# Nanobody design against S-adenosylmethionine tRNA ribosyltransferase

Target, S-adenosylmethionine tRNA ribosyltransferase: MPDEAEIRDAILGLVRSRAAGKTVCPSEVARGLADDWRPLMDDVWRVAADLHDEGRLAVTQKGEAVDPRAATGPVRLGRV

Starting nanobody, numbered sequentially along the chain: EVQLVESGGGLVQAGGSLRLSCVASGIISKNSVQAWYRQPPGNERDWVATILRKVTDYADSVKGRFTVSRDNAKNTLYLQMNSLEPEDTATYYCWDHDYEIWGQGTLVTVSS

Folding the sequences together gives this model.
């Protein structure tokens, strides 16, 4: 199972590699790290929220910035 | 020190195909994000494709024509380029997120 550092690097790698304005679905991160990816989703959420709190990750819902810890429903991850 | 070395570039006519390779000199984690970029003559470096294991994404301009893949046993990242157009002319670079390193580039020239 990928550890927290691997999840951080995957999130940052995906959002940083893509063209400006493109976003990443949290499930893309999980699917990129494991074939059995659903158990990773809670960890991906937690790590994304931590990166957001650190100012290293943008989190949006329907195109608008949200606090990932307060959001309900799907969010998008992006570079800052 | 890990290095990335691109190869497979060259001169090709429009409509043709090329396969680029990017070989790493050291171990790249299977969980590393890797990407291809290209720099057209006199222009900035543009994103082309990204891969994390089996998850891929592409710039709109290359979707359906280019395919990124990895062979972990060979420590090699690939870019299959089909239906090439003169606008694809550029130096192509591979990139690895974990090491934050670029290759030196391989030139692709597509003639009309």
């Amino acid at each position: 199972m990928p550890d927290e550092a691997e999840i951080r690097d995957a999130i940052l790698g995906l959002v940083r590699s893509r063209a400006a304005g493109k976003t990443v679905c949290p499930s893309e991160v999980a699917r990129g790290l494991a074939d059995d990816w659903r158990p990773l989703m809670d960890d991906v959420w937690r790590v994304a929220a931590d990166l957001h709190d650190e100012g290293r990750l943008a989190v949006t819902q329907k195109g608008e910035a949200v606090d990932p810890r307060a959001a309900t429903g799907p969010v998008r991850l992006g570079r800052v | 020190e890990v290095q990335l070395v691109e190869s497979g570039g060259g001169l090709v006519q429009a409509g043709g195909s090329l396969r680029l390779s990017c070989v790493a000199s050291g171990i790249i984690s299977k969980n590393s994000v890797q990407a291809w970029y290209r720099q057209p003559p006199g222009n900035e470096r543009d994103w082309v494709a990204t891969i994390l294991r089996k998850v891929t994404d592409y710039a709109d301009s290359v979707k359906g024509r280019f395919t990124v893949s990895r062979d972990n046993a060979k420590n090699t990242l690939y870019l299959q380029m089909n239906s090439l157009e003169p606008e694809d002319t550029a130096t192509y670079y591979c990139w690895d997120h974990d090491y934050e390193i670029w290759g030196q580039g391989t030139l692709v020239t597509v003639s009309s």

All structures and binding effects here are computed predictions, not experimental findings.

Step 1. V33->T + A35->E, both in CDR1, was predicted to diminish binding sharply. Binder V33 had rested against A10, G13 and L14 on a target helix, while binder A35 only grazed the target's S17. The variant had no reliable pose. Polar or charged groups may suit this largely nonpolar patch poorly, though neither mutation was tested alone.

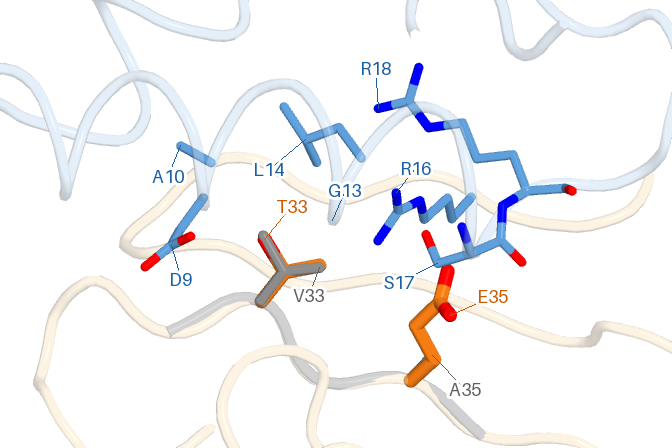
V33->T + A35->E laid onto the earlier pose near target A10, G13, L14 and S17, with old side chains gray, new ones orange and target residues blue. Only one of the repeated predictions is pictured each time, with dashes for its possible hydrogen bonds; some don't hold up in repeat predictions, and the text doesn't count them.

Step 2. T50->A in CDR2 brought a large predicted loss of binding. The threonine had hydrogen-bonded to the target's S17 and packed against it. Alanine lacks the hydroxyl and is smaller, which probably explains why no dependable pose emerged.

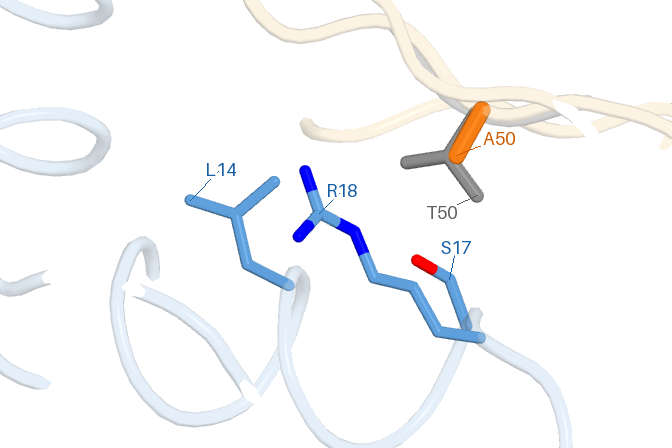
T50->A with target L14, S17 and R18.

Step 3. D98->N in CDR3 left predicted binding about the same. The aspartate had sat near the like-charged D9 of the target, and asparagine packed there without that repulsion. The charge apparently cost little, and the starting design remained the running best.

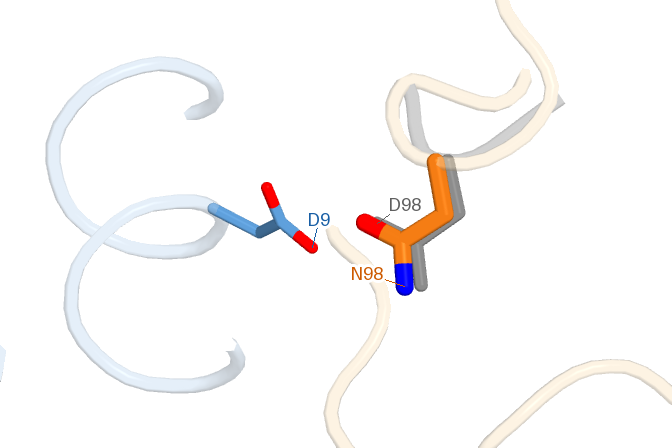
D98->N beside target D9.

Step 4. For L52->V + R53->K in CDR2, predicted binding fell steeply. Binder L52 had lain against target L14 and G32. Binder R53 had packed on target G32 and L33, hydrogen-bonded to the G32 backbone and formed a salt bridge with D35. The variant could not be placed confidently, perhaps because the smaller side chains filled this helix end less well.

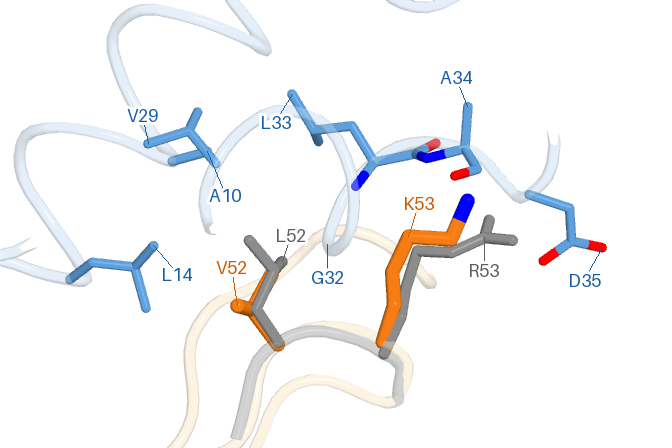
L52->V + R53->K laid onto the earlier pose near target L14, G32, L33 and D35.

Step 5. S29->D in CDR1 was predicted to diminish binding. Serine had made only glancing contact with the target's E6. Aspartate put a negative charge beside that glutamate, making repulsion the likely cause.

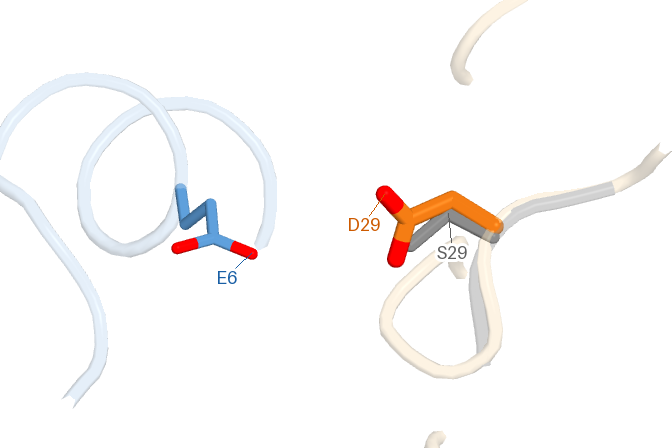
S29->D beside target E6.

Step 6. K30->I + H97->N diminished predicted binding. Binder position 30 in CDR1 made no lasting contact with either side chain. In CDR3, H97 had lain across target D9, L12, G13 and R16. Asparagine kept its hydrogen bond to the D9 backbone and added one to R16, but packed only on G13. Lost coverage of the helix is a plausible cause, although K30->I may have contributed.

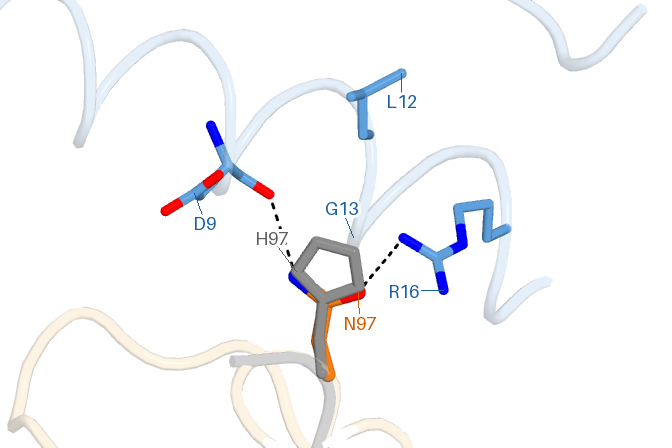
H97->N with target D9, L12, G13 and R16.

Step 7. With R53->K + H97->N, binding was again predicted to diminish. Lysine still touched target G32 and hydrogen-bonded to the L33 backbone, but lost arginine's D35 salt bridge, G32 hydrogen bond and L33 packing. Binder N97 once more covered less of the helix. Either could have mattered, and the survival of a pose with lysine hints that L52->V contributed to the result of step 4.

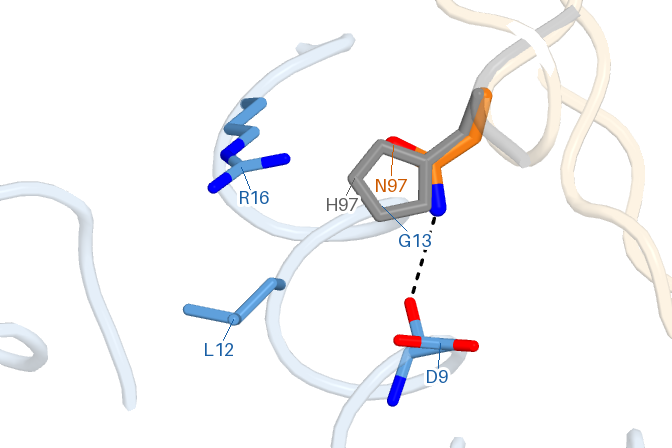
H97->N against target D9, L12, G13 and R16.

Step 8. D98->R made no appreciable difference to predicted binding. Arginine turned the repulsion with target D9 into a salt bridge, while binder H97 lost its hydrogen bond to the D9 backbone. The effects may have cancelled, and the mutation was not kept.

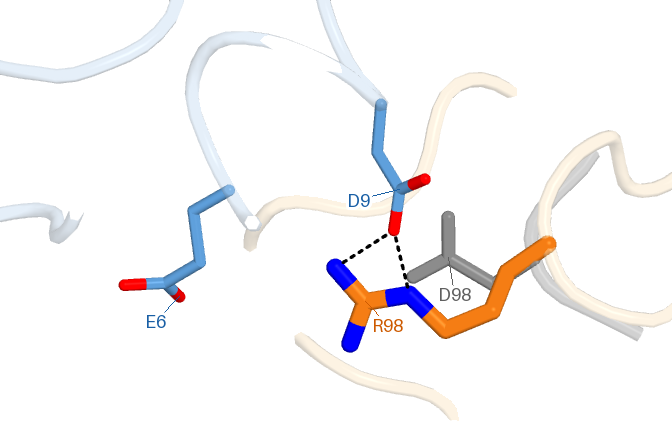
D98->R with target E6 and D9.

Step 9. V55->L + D98->S was predicted to boost binding and became the running best. In CDR2, valine had touched target R31 and G32, whereas the longer leucine bridged G32 and the hydrophobic L14. Serine hydrogen-bonded to target D9. Binder L52 and R53 gained contacts with target L33, binder T50 shifted its packing from target S17 to R18, and binder H97 lost its bond to the D9 backbone. Since removing the charge at 98 had done little before, leucine is the likelier contributor, but it was not isolated.

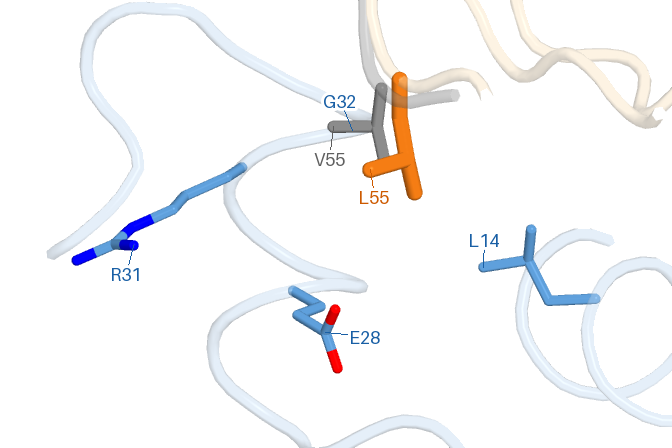
V55->L with target L14, E28, R31 and G32.

Step 10. V33->I + S98->I greatly diminished predicted binding. Though larger than valine, binder I33 kept target A10 and G13 but lost L14, and binder I98 merely packed on target D9 where serine had hydrogen-bonded. The recent contacts with target L33, and that of binder T50 with target R18, also disappeared. Extra bulk may have unseated the binder.

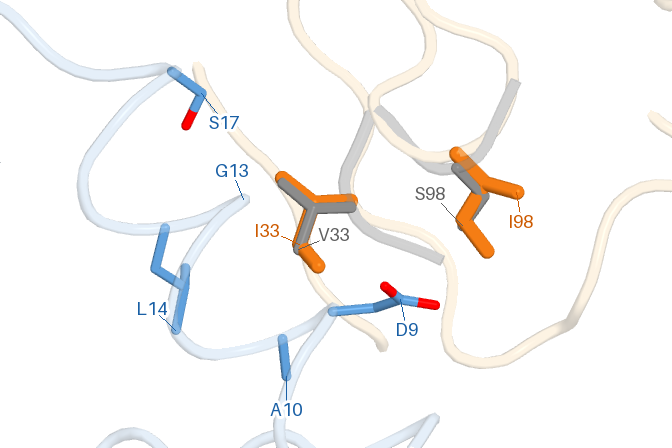
V33->I + S98->I with target D9, A10, G13 and L14.

Step 11. Predicted binding declined with T50->N. Asparagine hydrogen-bonded to both the side chain and backbone of target S17 but did not pack on R18. The binder's framework W47 gained a bond to the S17 backbone as Y37 lost one, and binder K54 lost its salt bridge to target D35. The added polar contacts apparently did not make up for threonine's fit.

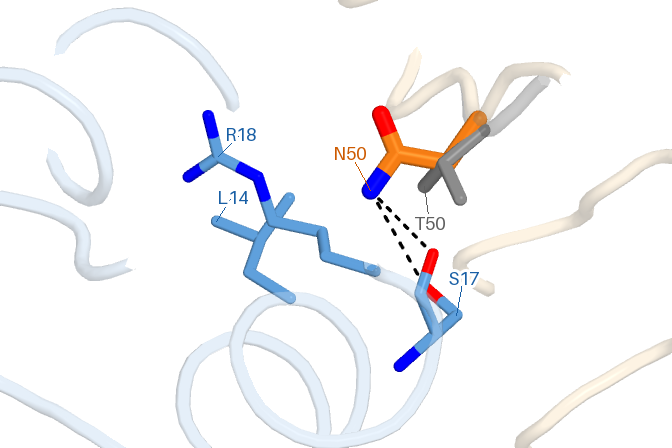
T50->N with target L14, S17 and R18.

Step 12. A35->L + L55->Y was predicted to diminish binding substantially. Binder L35 now pressed on target S17, and binder Y55 kept target L14 and hydrogen-bonded to R18 but left G32. Binder Y37 and R53 lost their bonds to the backbone of target S17 and G32, respectively. Both larger side chains could have crowded the interface.

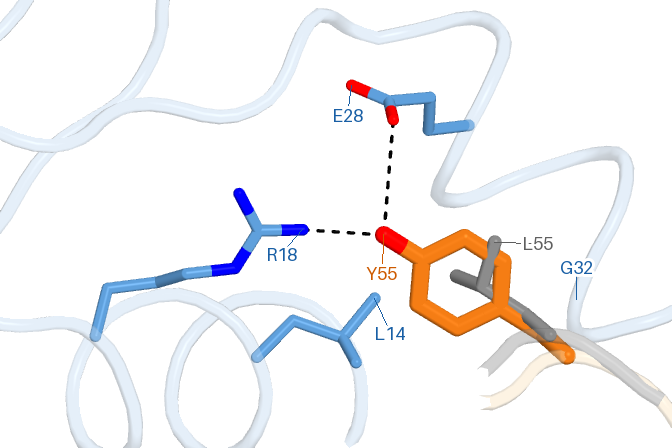
L55->Y with target L14, R18, E28 and G32.

Step 13. H97->M had little effect on predicted binding and was not carried forward. Methionine covered target D9, L12 and G13 as histidine did in the running best, although the hydrogen bonds from binder positions 97 and 98 to D9 vanished. Together with the asparagine variants, this suggests that coverage matters more here than hydrogen bonding.

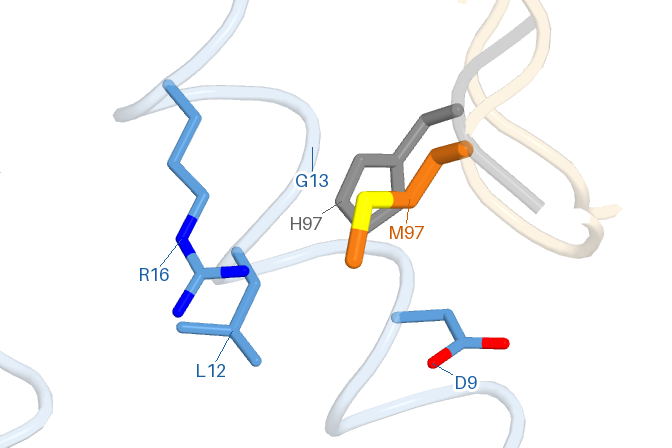
H97->M with target D9, L12, G13 and R16.

Step 14. After N31->F + D57->Q, predicted binding was essentially unchanged, so the running best stood. In CDR1, phenylalanine gave up asparagine's hydrogen bond to target E6, kept the packing on E6 and L33, and reached P2. Binder R53 gained bonds to the backbone of target R31 and A34. In CDR2, glutamine still touched target R18 but lost aspartate's salt bridges to R18 and K22. A gain at one site may have masked a loss at the other.

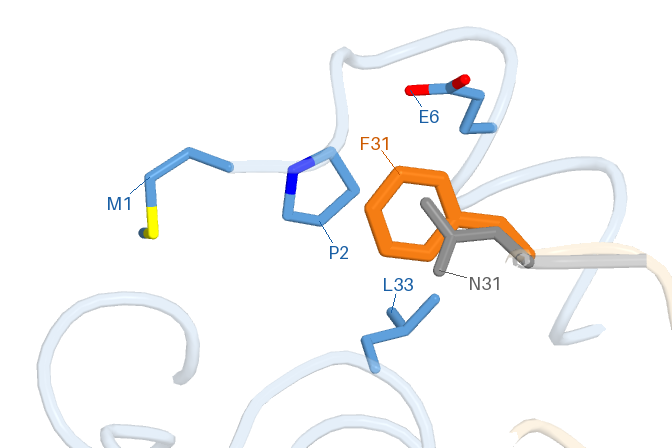
N31->F with target P2, E6 and L33.

Step 15. L52->G caused a large drop in predicted binding. Leucine had nestled among target L14, G32 and L33, and with glycine no credible pose remained. Removing the side chain probably emptied a central hydrophobic contact and may also have loosened CDR2.

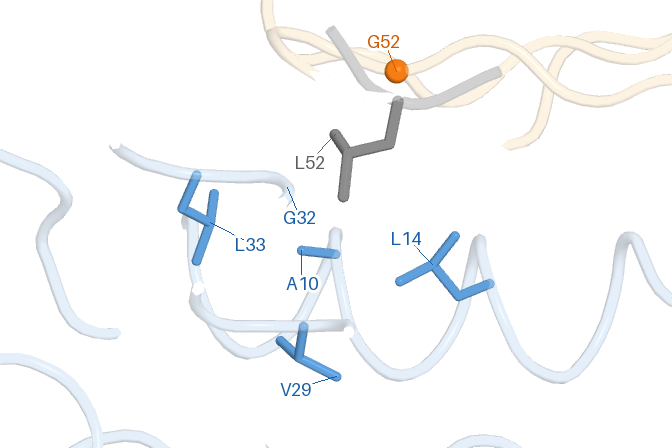
L52->G with target L14, G32 and L33.

Step 16. T50->S was also predicted to diminish binding. Serine preserved the hydrogen bond to target S17 but lost the packing on R18. Considering alanine and asparagine too, the site seems to need threonine's hydroxyl and methyl together.

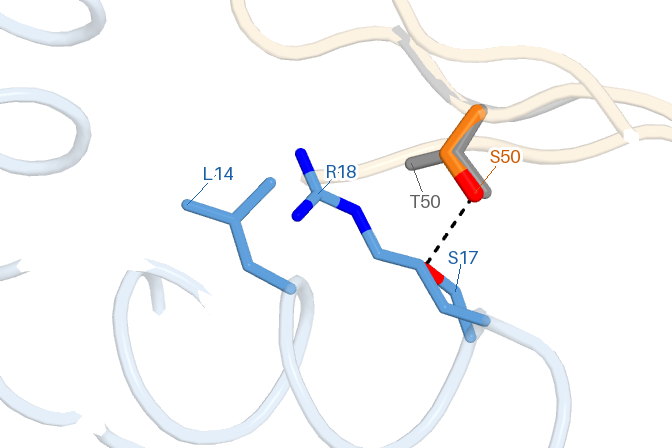
T50->S with target L14, S17 and R18.

Step 17. Binding was predicted to diminish markedly with L52->Q + D57->H. Glutamine retained target G32 but lost L14 and L33. Histidine packed on and hydrogen-bonded to target R18 and E28, at the expense of the R18 and K22 salt bridges. Poorer hydrophobic filling would fit the other variants at binder position 52, though the lost charge pairing could share the blame.

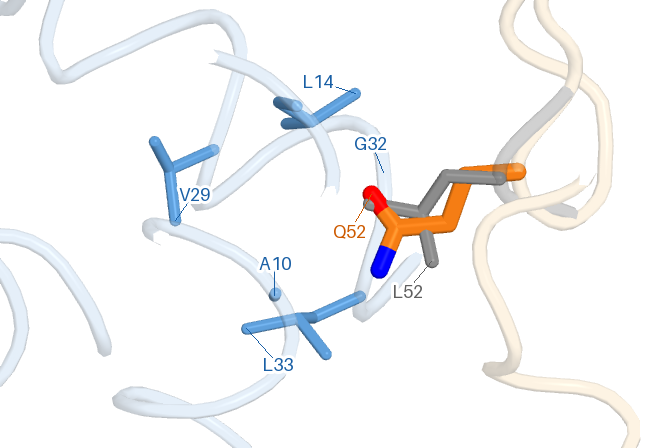
L52->Q with target L14, G32 and L33.

Step 18. V33->I + L55->F lowered predicted binding. This time isoleucine kept valine's contacts with target A10, G13 and L14, so its contacts do not explain the loss. Phenylalanine held target L14 but traded G32 for E28. As with tyrosine, a ring at binder position 55 may fit beside G32 less well than leucine.

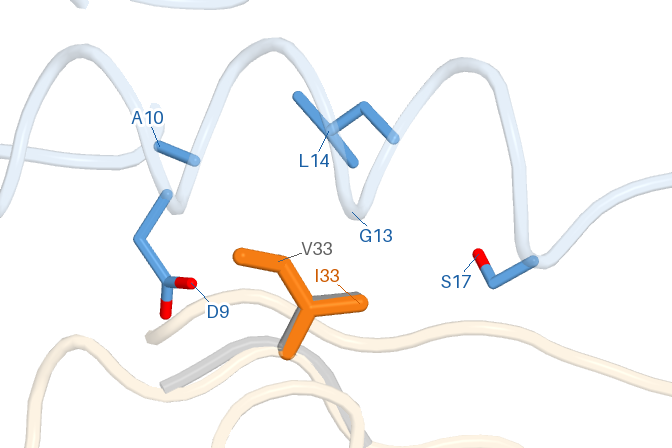
V33->I with target A10, G13 and L14.

Step 19. N31->I was predicted to boost binding and became the running best. Isoleucine gave up the hydrogen bond to target E6 and packed on P2, E6 and L33. Binder R53 gained bonds to the backbone of target R31 and A34, while its bond to target L33 and the packing of binder L52 there were lost. Hydrophobic contact seems to suit this site. Phenylalanine had touched the same residues in step 14, where D57->Q may have hidden a benefit.

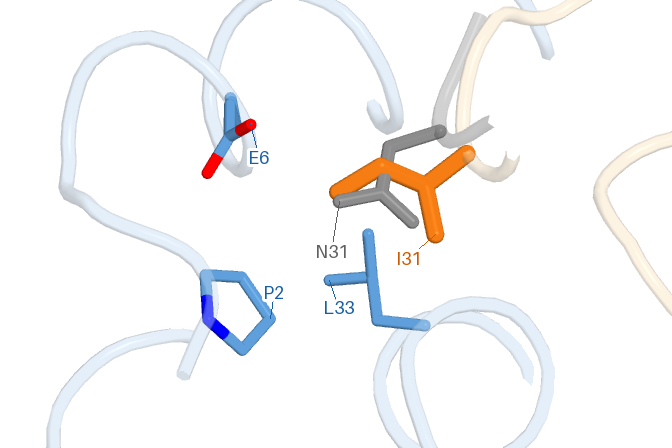
N31->I with target P2, E6 and L33.

The best design overall carried N31->I + V55->L + D98->S. It had a confidently modelled interface and was predicted to bind far better than the start.

Final nanobody: EVQLVESGGGLVQAGGSLRLSCVASGIISKISVQAWYRQPPGNERDWVATILRKLTDYADSVKGRFTVSRDNAKNTLYLQMNSLEPEDTATYYCWDHSYEIWGQGTLVTVSS

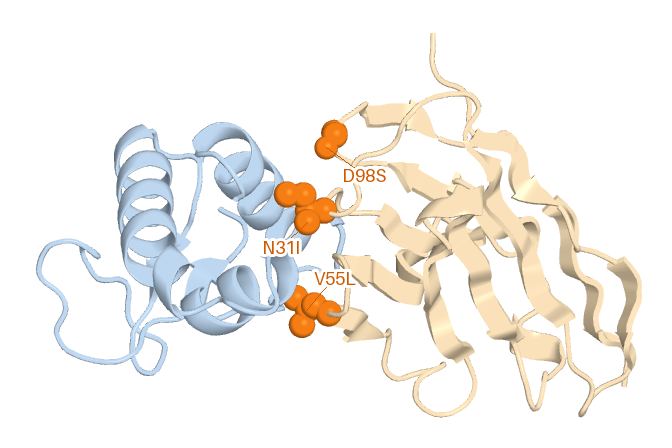
The final complex, with the target pale blue, the binder pale orange and side chains that differ from the start shown as orange spheres.

The predictions favor a binder that covers the target's nonpolar helical surface with closely fitting side chains: leucines at binder positions 52 and 55 over target L14 and G32, valine at 33 against target A10 and G13, and isoleucine at 31 against target P2 and L33. Binder position 97 appears to need enough size to span target D9, L12 and G13, as histidine or methionine did.

Among polar contacts, they favor binder T50 at target S17 and R18, supported by the framework's Y37 and W47, which were never varied. Binder R53 and K54 paired with target D35, and binder D57 with target R18 and K22, though none was mutated alone. Binder position 98 tolerated several polar or charged residues.

The predictions argue against replacing binder T50, shrinking L52 or making it polar, and placing an acid at 29 near target E6. On the less certain evidence of paired mutations, they also disfavor changing V33, enlarging A35, and putting an aromatic ring at 55 or asparagine at 97.